The target was a restriction endonuclease from Streptomyces, or possibly a single domain of one. The starting design was a minibinder of 89 residues, built largely from helices.

Target sequence: MRTETPDIETMRDSVTRALVDMPALPAPDAEALDTLAATLRGHVVVLVPEVEALAAQRPEGDVPGRVALACVEEARRKLRVRDGHTVQARLTTVQKLGRVVKALCDHFETLTG
Starting design: MSDEELAKIIKEPKSKKDLKKLRKIFEKLIKELKKDGDPESQEVLEKYLKEVEKNGPLNPKDPKQQELLAHVFVILEGSGAENMSKYFQ

Predicted starting complex, target first:
């Protein structure tokens, strides 16, 4: 039986768009920012249960597991971040979500390595 | 101040000057967290400040204080202090 795993490479591509590509544009498109935010929220939804499951397999008191669970709690809080109306507010939201997805990917890889 | 220097101060504030720096940084973050509607993160940062100002550096061998410290580092990383959580351990 083959276990499905999150597509970390695709998620990290979205993080690069959020933290590097979009901020580098002089006038990023509002619709592109909204689409990227939705994509990043989807990545959080996929990653959270995966990281939780991996952390649950760690020994009690395991530091990597504890930090990963703290990150999961932070990710759930960040899913409640409200979109603003301006392009700058949308970019800020994309950057916040990007940092969350990056952290979840990092913890996923730490817990699987 | 670098993220690595900030992490060292958070783990072991050594002076009243360090505590003043931490309070100034954390109050700015708390203001931003209020705008985001994140009272849980705000409470974590306030609890940390009250604890270290009253009792000194957190004891990482105490499971409750280790967990508080972990949440502080994760909150800072999510607020823009890139890779902060790796300085936790």
């Amino acid at each position: 039986m083959r276990t499905e795993t999150p597509d970390i490479e695709t998620m990290r591509d979205s993080v690069t768009r959020a933290l590097v590509d979009m901020p580098a544009l002089p006038a990023p498109d509002a619709e592109a920012l909204d689409t990227l935010a939705a994509t990043l929220r989807g990545h959080v939804v996929v990653l959270v249960p995966e990281v939780e499951a991996l952390a649950a397999q760690r020994p009690e008191g395991d530091v990597p597991g504890r930090v990963a669970l703290a990150c999961v709690e932070e990710a759930r809080r960040k899913l409640r971040v409200r979109d603003g109306h301006t392009v700058q507010a949308r970019l800020t939201t994309v950057q916040k979500l990007g940092r969350v997805v990056k952290a979840l990917c990092d913890h996923f890889e730490t817990l699987t390595g | 101040m670098s993220d690595e220097e900030l992490a060292k101060i958070i783990k072991e504030p050594k002076s009243k000057k360090d505590l003043k720096k931490l309070r100034k940084i954390f109050e700015k973050l708390i203001k931003e967290l209020k705008k985001d509607g994140d009272p849980e993160s705000q409470e974590v940062l306030e609890k940390y400040l009250k604890e270290v100002e009253k009792n000194g550096p957190l004891n990482p061998k105490d499971p409750k204080q280790q967990e508080l410290l972990a949440h502080v580092f994760v909150i800072l990383e999510g607020s823009g202090a890139e890779n902060m959580s790796k300085y936790f351990q």

Every structure and every outcome below was computed, with binding inferred from modelled complexes and how favorable their interfaces looked; nothing was measured.

In the starting model, helix 4 of the binder lay against target helices. Its A70, H71 and V74 packed around the target's V67, A70, C71, E73 and E74, while the backbone of its G78 hydrogen-bonded to the target's R99. Binder E67 sat close to the target's E73, two like charges together. To one side, binder acids met target bases: D36 paired with K96, D38 with R77, and E40 with R80, while S41 hydrogen-bonded to R77. At the far end, N83 hydrogen-bonded to K102, F88 packed on V63 and V67, and Q89 packed on V63.

Each mutant was compared with the parent sequence, meaning the best design so far.

## Mutant 1: E67D

This mutation shortened an acidic side chain on the binder's helix 4. The old E67 sat near the target's E73, acid facing acid. Swapped into the parent sequence, E67D was predicted to boost binding to the target. In the new model D67 formed a salt bridge with the target's R66, and binder E82 paired with K102. The likely reason is that the acid now had a basic partner. E67D was kept in the parent.

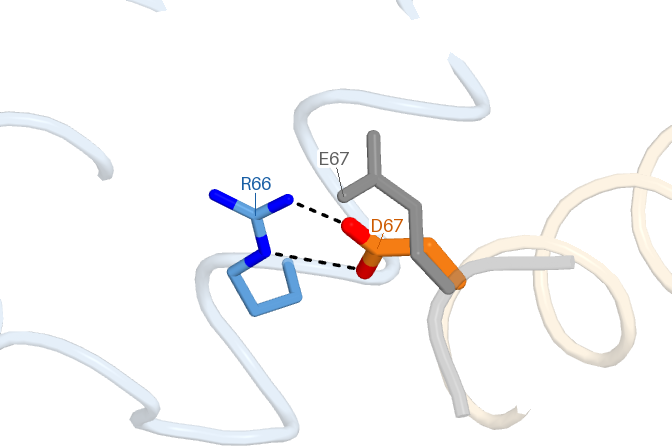
Close-up of E67D, with the old side chain in gray, the new one in orange and the target's R66 in blue. Here and below, any dashes link polar atoms that lie close in one sampled model; the text counts only contacts that most of the models share.

## Mutant 2: E40K + S85G

E40, on helix 3, packed on the target's R77 and formed a salt bridge with R80. S85, on helix 5, made only slight contact with V67 and H107. Model output for E40K + S85G: strongly impaired binding to the target. K40 still packed on R77 but lost the salt bridge, G85 held no lasting contact, and the binder's E82 and N83 both let go of K102. Placing a positive charge among the target's arginines probably hurt, though the share due to S85G is unknown. The parent stayed as it was.

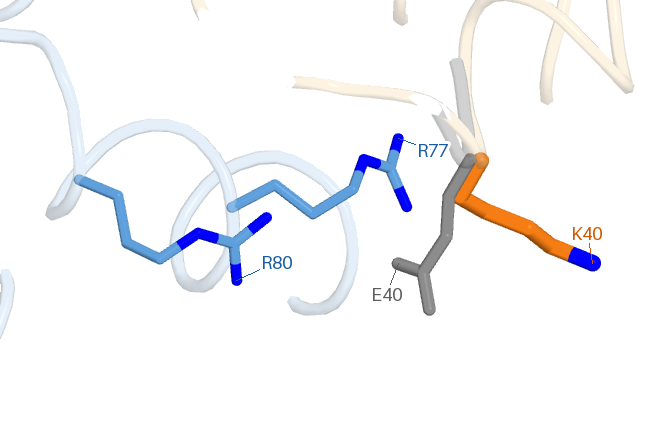
Close-up of E40K beside the target's R77 and R80.

## Mutant 3: I75H + S79L

Both residues sat on helix 4 at the margin of the contact: I75 grazed the target's E74 and R77, and S79 grazed R99. The binder with I75H + S79L was predicted to bind the target far less avidly than the parent. H75 packed on E74, but L79 found no stable contact. Elsewhere, D36 lost its salt bridge with K96, E40 lost its own with R80, and D38 no longer packed on R77. The loss of these charge pairs may explain the drop, but the model does not show which mutation caused it. The parent was unchanged.

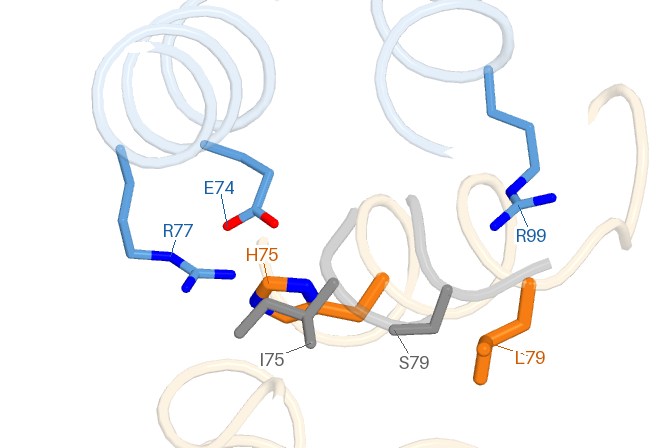
Close-up of I75H and S79L with the target's E74, R77 and R99.

## Mutant 4: D67Q + G78S

D67 held the salt bridge with the target's R66, and G78, further along helix 4, gave a backbone hydrogen bond to R99. D67Q + G78S appeared to impair binding to the target severely, by prediction. S78 kept the backbone hydrogen bond and added packing and a hydrogen bond to E74. Q67 only brushed R66 and A70. Glutamine is uncharged and cannot form a salt bridge, a plausible cause, although the two mutations were not separated. Neither was kept.

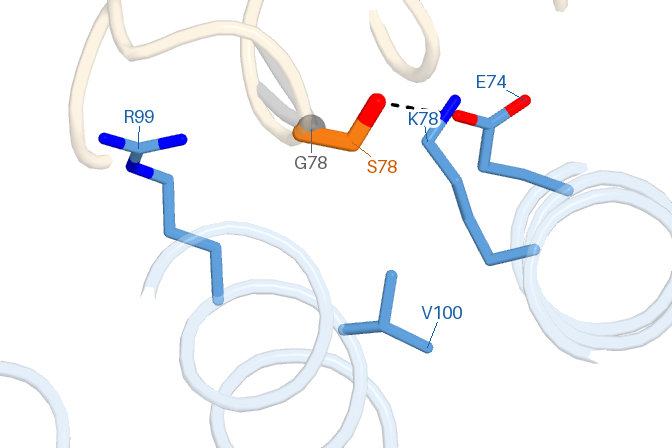
Close-up of G78S with the target's E74, K78, R99 and V100.

## Mutant 5: D67Y

Here position 67 changed alone, replacing the acid that paired with R66 by a large aromatic residue. Predicted binding of this mutant to the target, given D67Y, dropped sharply. Yet Y67 made plenty of contacts: it packed on the target's R66, L69, A70 and E73 and hydrogen-bonded to E73. More contact did not mean a better prediction. The likeliest loss was the negative charge opposite R66, which tyrosine does not supply. D67 remained in the parent.

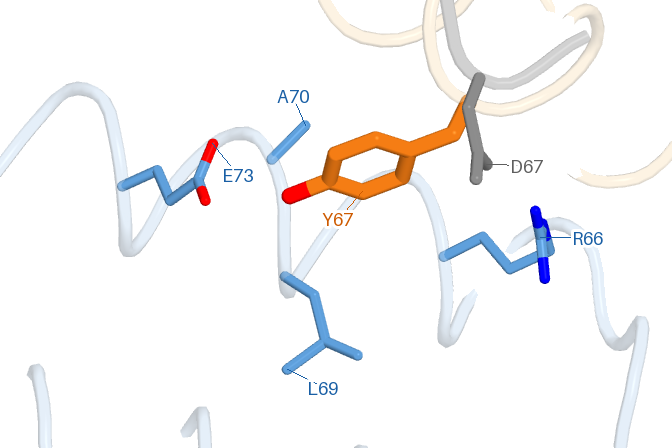
Close-up of D67Y among the target's R66, L69, A70 and E73.

## Mutant 6: V74H + G78A

V74 sat on helix 4, packed on the target's A70, C71 and E74; G78 supplied the backbone hydrogen bond to R99. Swapped into the parent sequence, V74H + G78A was predicted to impair binding to the target. H74 kept the old packing, reached V67 and hydrogen-bonded to H107, and A78 packed on E74 while keeping the bond to R99. The losses lay elsewhere: D38 let go of R77, E82 let go of K102, and F88 no longer packed on V63. The larger side chains may have unsettled the fit, but the pair cannot be untangled. The parent stayed put.

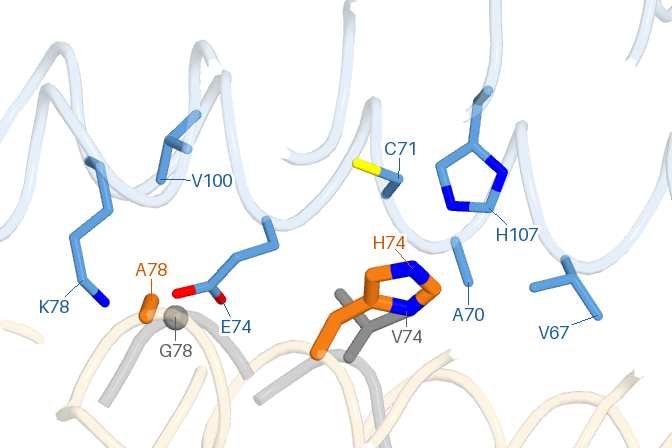
Close-up of V74H and G78A with the target's V67, A70, C71, E74, K78, V100 and H107.

## Mutant 7: H71L + E77Q

H71, on helix 4, packed on the target's A70 and E73 and hydrogen-bonded to E73. E77, on the same helix, lightly touched R99 and A103. Model output for H71L + E77Q: strongly impaired binding to the target. The prediction settled on no reliable pose, so there were no new contacts to read. Both changes removed polar or charged character beside charged target residues, which may have contributed. Neither was carried forward.

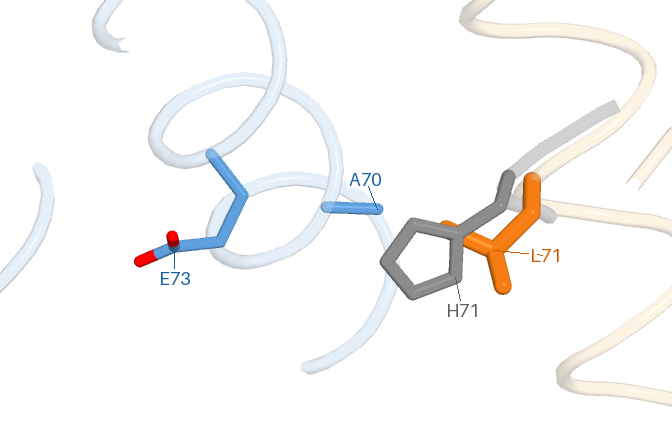
Close-up of H71L beside the target's A70 and E73.

## Mutant 8: S41T + H71N

S41, on helix 3, hydrogen-bonded to the target's R77, while H71 packed on A70 and E73 and hydrogen-bonded to E73. The binder with S41T + H71N was predicted to bind the target more avidly than the parent. T41 and N71 each preserved the hydrogen bond of the residue it replaced, though N71 gave up the packing. D38 moved away from R77 and E74 and packed on V81. Easing D38 away from the like-charged E74 may have helped, but credit belongs to the pair. Both mutations joined the parent.

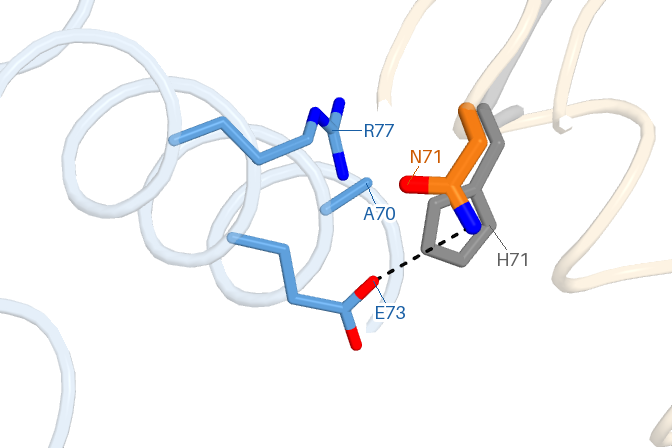
Close-up of H71N with the target's A70, E73 and R77.

## Mutant 9: D36L + I75K

D36, on helix 2, formed a salt bridge with the target's K96; I75 grazed E74 and R77. D36L + I75K appeared to impair binding to the target severely, by prediction. The pose shifted. L36 held no stable contact, and K75 paired with E74 but sat close to the like-charged R77 and K78. D38 lost its salt bridge with K78, and E40 no longer packed on R77. Leucine cannot pair with a lysine's charge, so losing the acid at 36 probably mattered, though I75K may share the blame. The parent was retained.

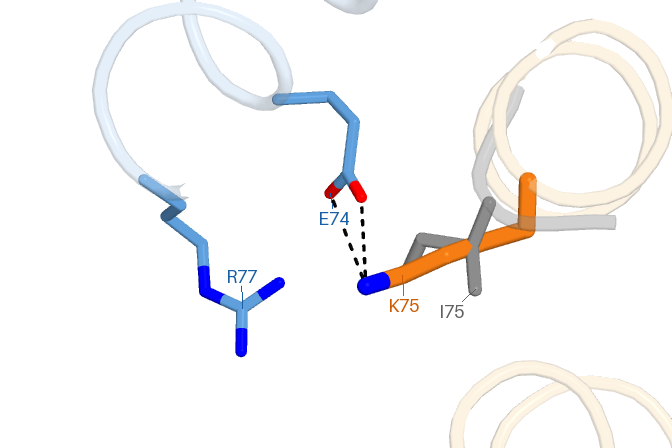
Close-up of I75K with the target's E74 and R77.

## Mutant 10: E40F + E82D

E40 packed on the target's R77 and paired with R80, and E82, in a loop, lightly touched K102. Predicted binding of this mutant to the target, given E40F + E82D, dropped sharply. No dependable pose emerged, so its contacts could not be read. Phenylalanine carries no charge to answer R80, a likely part of the problem. The parent kept both glutamates.

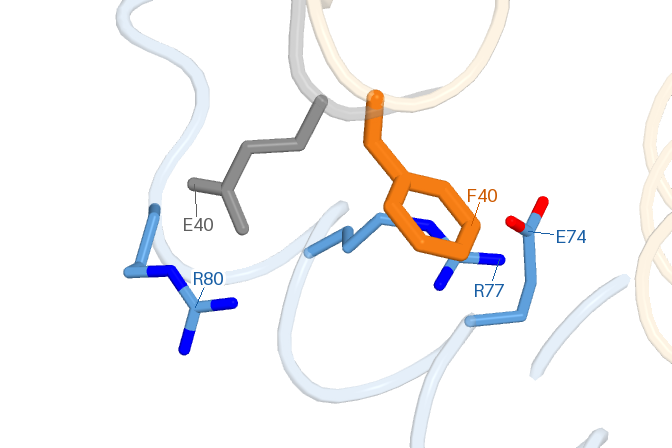
Close-up of E40F, laid onto the earlier design's pose, with the target's E74, R77 and R80.

## Mutant 11: E77L

This single mutation replaced an acid on helix 4 that made slight contact with the target's R99. Swapped into the parent sequence, E77L was predicted to impair binding to the target severely. L77 found no lasting contact, and the neighboring G78 lost its backbone hydrogen bond to R99. N71 turned to hydrogen-bond with R77. An acid near R99 probably helped through its charge, even with little direct contact. E77 stayed.

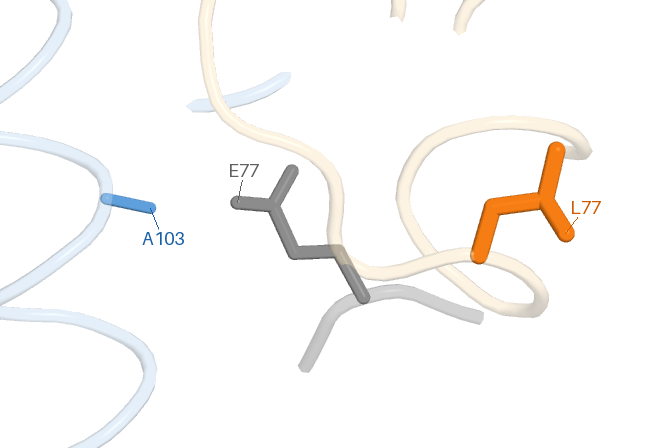
Close-up of E77L with the target's A103.

## Mutant 12: N71Y + S85R

N71 hydrogen-bonded to the target's E73, and S85 lightly touched V67 and H107. Model output for N71Y + S85R: strongly impaired binding to the target. R85 packed on V67, D106 and H107 and formed a salt bridge with D106, while Y71 packed on A70 and E73. However, Y71 lacked the hydrogen bond to E73, and Q89 no longer packed on V63. Those losses may have outweighed the gains, but the contacts do not settle it. Neither mutation was kept.

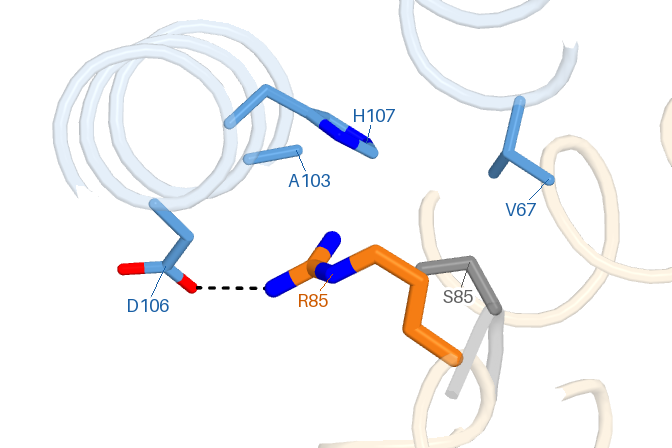
Close-up of S85R with the target's V67, A103, D106 and H107.

## Mutant 13: I75R + Q89H

I75 sat lightly against the target's E74 and R77, and Q89, in the loop at the binder's end, packed on V63. The binder with I75R + Q89H was predicted to bind the target far less avidly than the parent. The model gave no trustworthy pose. An arginine near the target's R77 risked repulsion, but that remains a guess. The parent did not change.

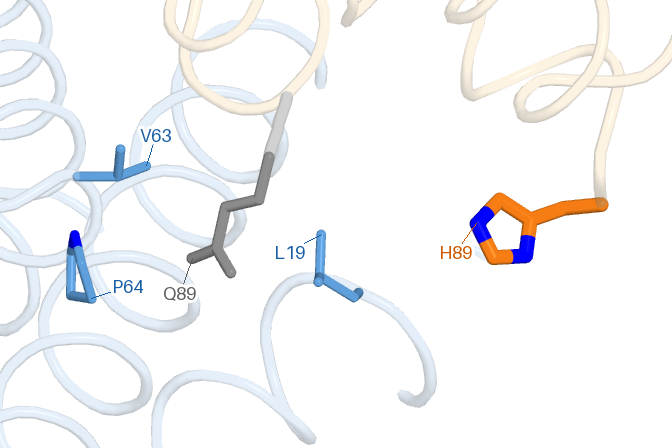
Close-up of Q89H, laid onto the earlier design's pose, with the target's L19, V63 and P64.

## Mutant 14: I75L + E77I

I75 grazed E74 and R77, and E77 grazed R99, all three on the target. I75L + E77I appeared to impair binding to the target severely, by prediction. Again no pose could be relied on. Isoleucine removed the negative charge near R99, a probable factor; the effect of I75L could not be judged separately. Both were dropped.

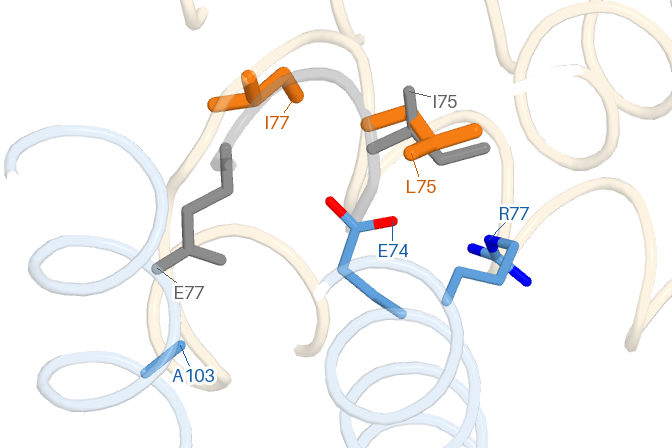
Close-up of E77I and I75L, laid onto the earlier design's pose, with the target's E74, R77 and A103.

## Mutant 15: S85D

S85, on helix 5, touched the target's V67 and H107 only slightly, and here it changed alone. Predicted binding of this mutant to the target, given S85D, dropped sharply. D85 held no stable contact, and Q89 lost its packing on V63, although D36 now packed on V81. A charged group may suit the neighborhood of nonpolar V67 poorly, but the contacts only partly account for so large a drop. S85 stayed.

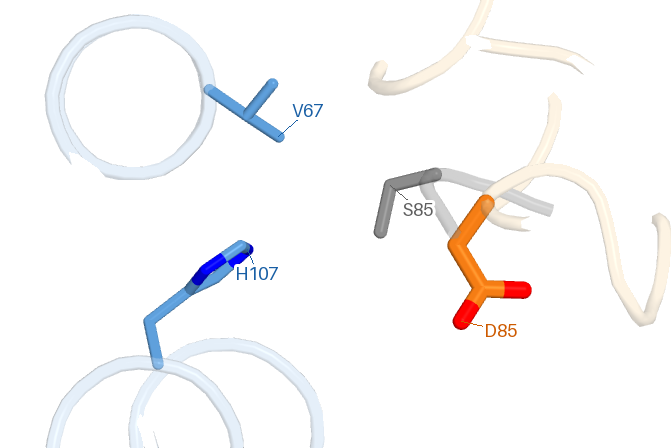
Close-up of S85D with the target's V67 and H107.

## Mutant 16: V74L + E82F

V74 packed on the target's A70, C71 and E74, and E82 lightly touched K102. Swapped into the parent sequence, V74L + E82F was predicted to impair binding to the target severely. The model reached no convincing pose. Leucine's extra bulk may have been hard to fit in a packed spot, though E82F could equally be involved. The parent was left alone.

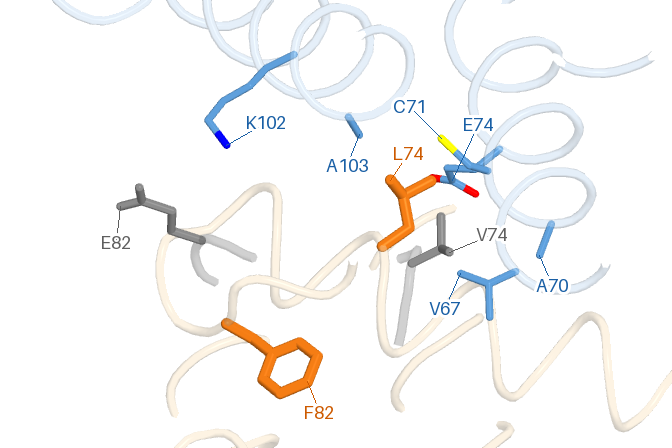
Close-up of V74L and E82F with the target's V67, A70, C71, E74, K102 and A103.

## Mutant 17: D36E + P39F

D36 formed its salt bridge with the target's K96, while P39, at helix 3, had no steady target contact. Model output for D36E + P39F: improved binding to the target. E36 kept the salt bridge and also packed on K96, plausibly because glutamate is longer. F39 still had no steady contact, so its contribution is unclear. Both mutations were kept.

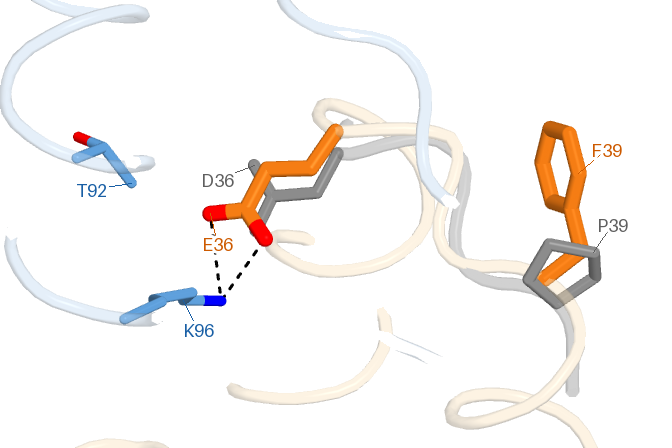
Close-up of D36E and P39F with the target's T92 and K96.

## The best design

The last mutant was the best overall, carrying D36E, P39F, S41T, E67D and H71N. It was predicted to bind far better than the starting design, with a confidently modelled interface.

Final design: MSDEELAKIIKEPKSKKDLKKLRKIFEKLIKELKKEGDFETQEVLEKYLKEVEKNGPLNPKDPKQQDLLANVFVILEGSGAENMSKYFQ

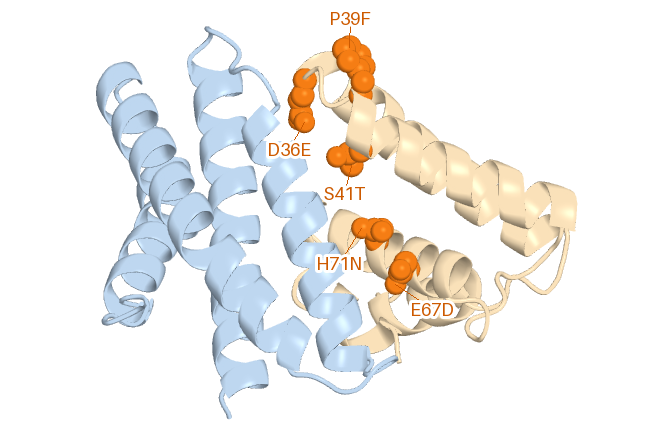
The whole final complex, with the target in pale blue, the binder in pale orange and the side chains that differ from the start as orange spheres.

## What this target wants from a binder

The predictions favored acids facing the target's basic residues. At binder position 67, aspartate paired with R66; tyrosine alone did badly there, as did glutamine in a pair. Glutamate served at 36 against K96 and at 40 against R77 and R80, while the mutants that lost those acids fared far worse, always with a second mutation present. Glutamate was also favored at 77, near R99, where leucine alone was costly.

Small polar residues suited positions 41 and 71, hydrogen-bonding to R77 and E73. At 71, the leucine and tyrosine mutants lost out, each alongside another mutation. Valine at 74 fitted the patch formed by A70, C71 and E74, and F88 covered V63 and V67. Glycine at 78 gave its backbone to R99; serine and alanine could do so too, but only in mutants that scored worse overall.

The predictions advised against disturbing S85, where aspartate alone was harmful, and gave no support for replacing I75, though its mutations were never tested alone. Above all, they warned against trading a well-placed charge for extra contact.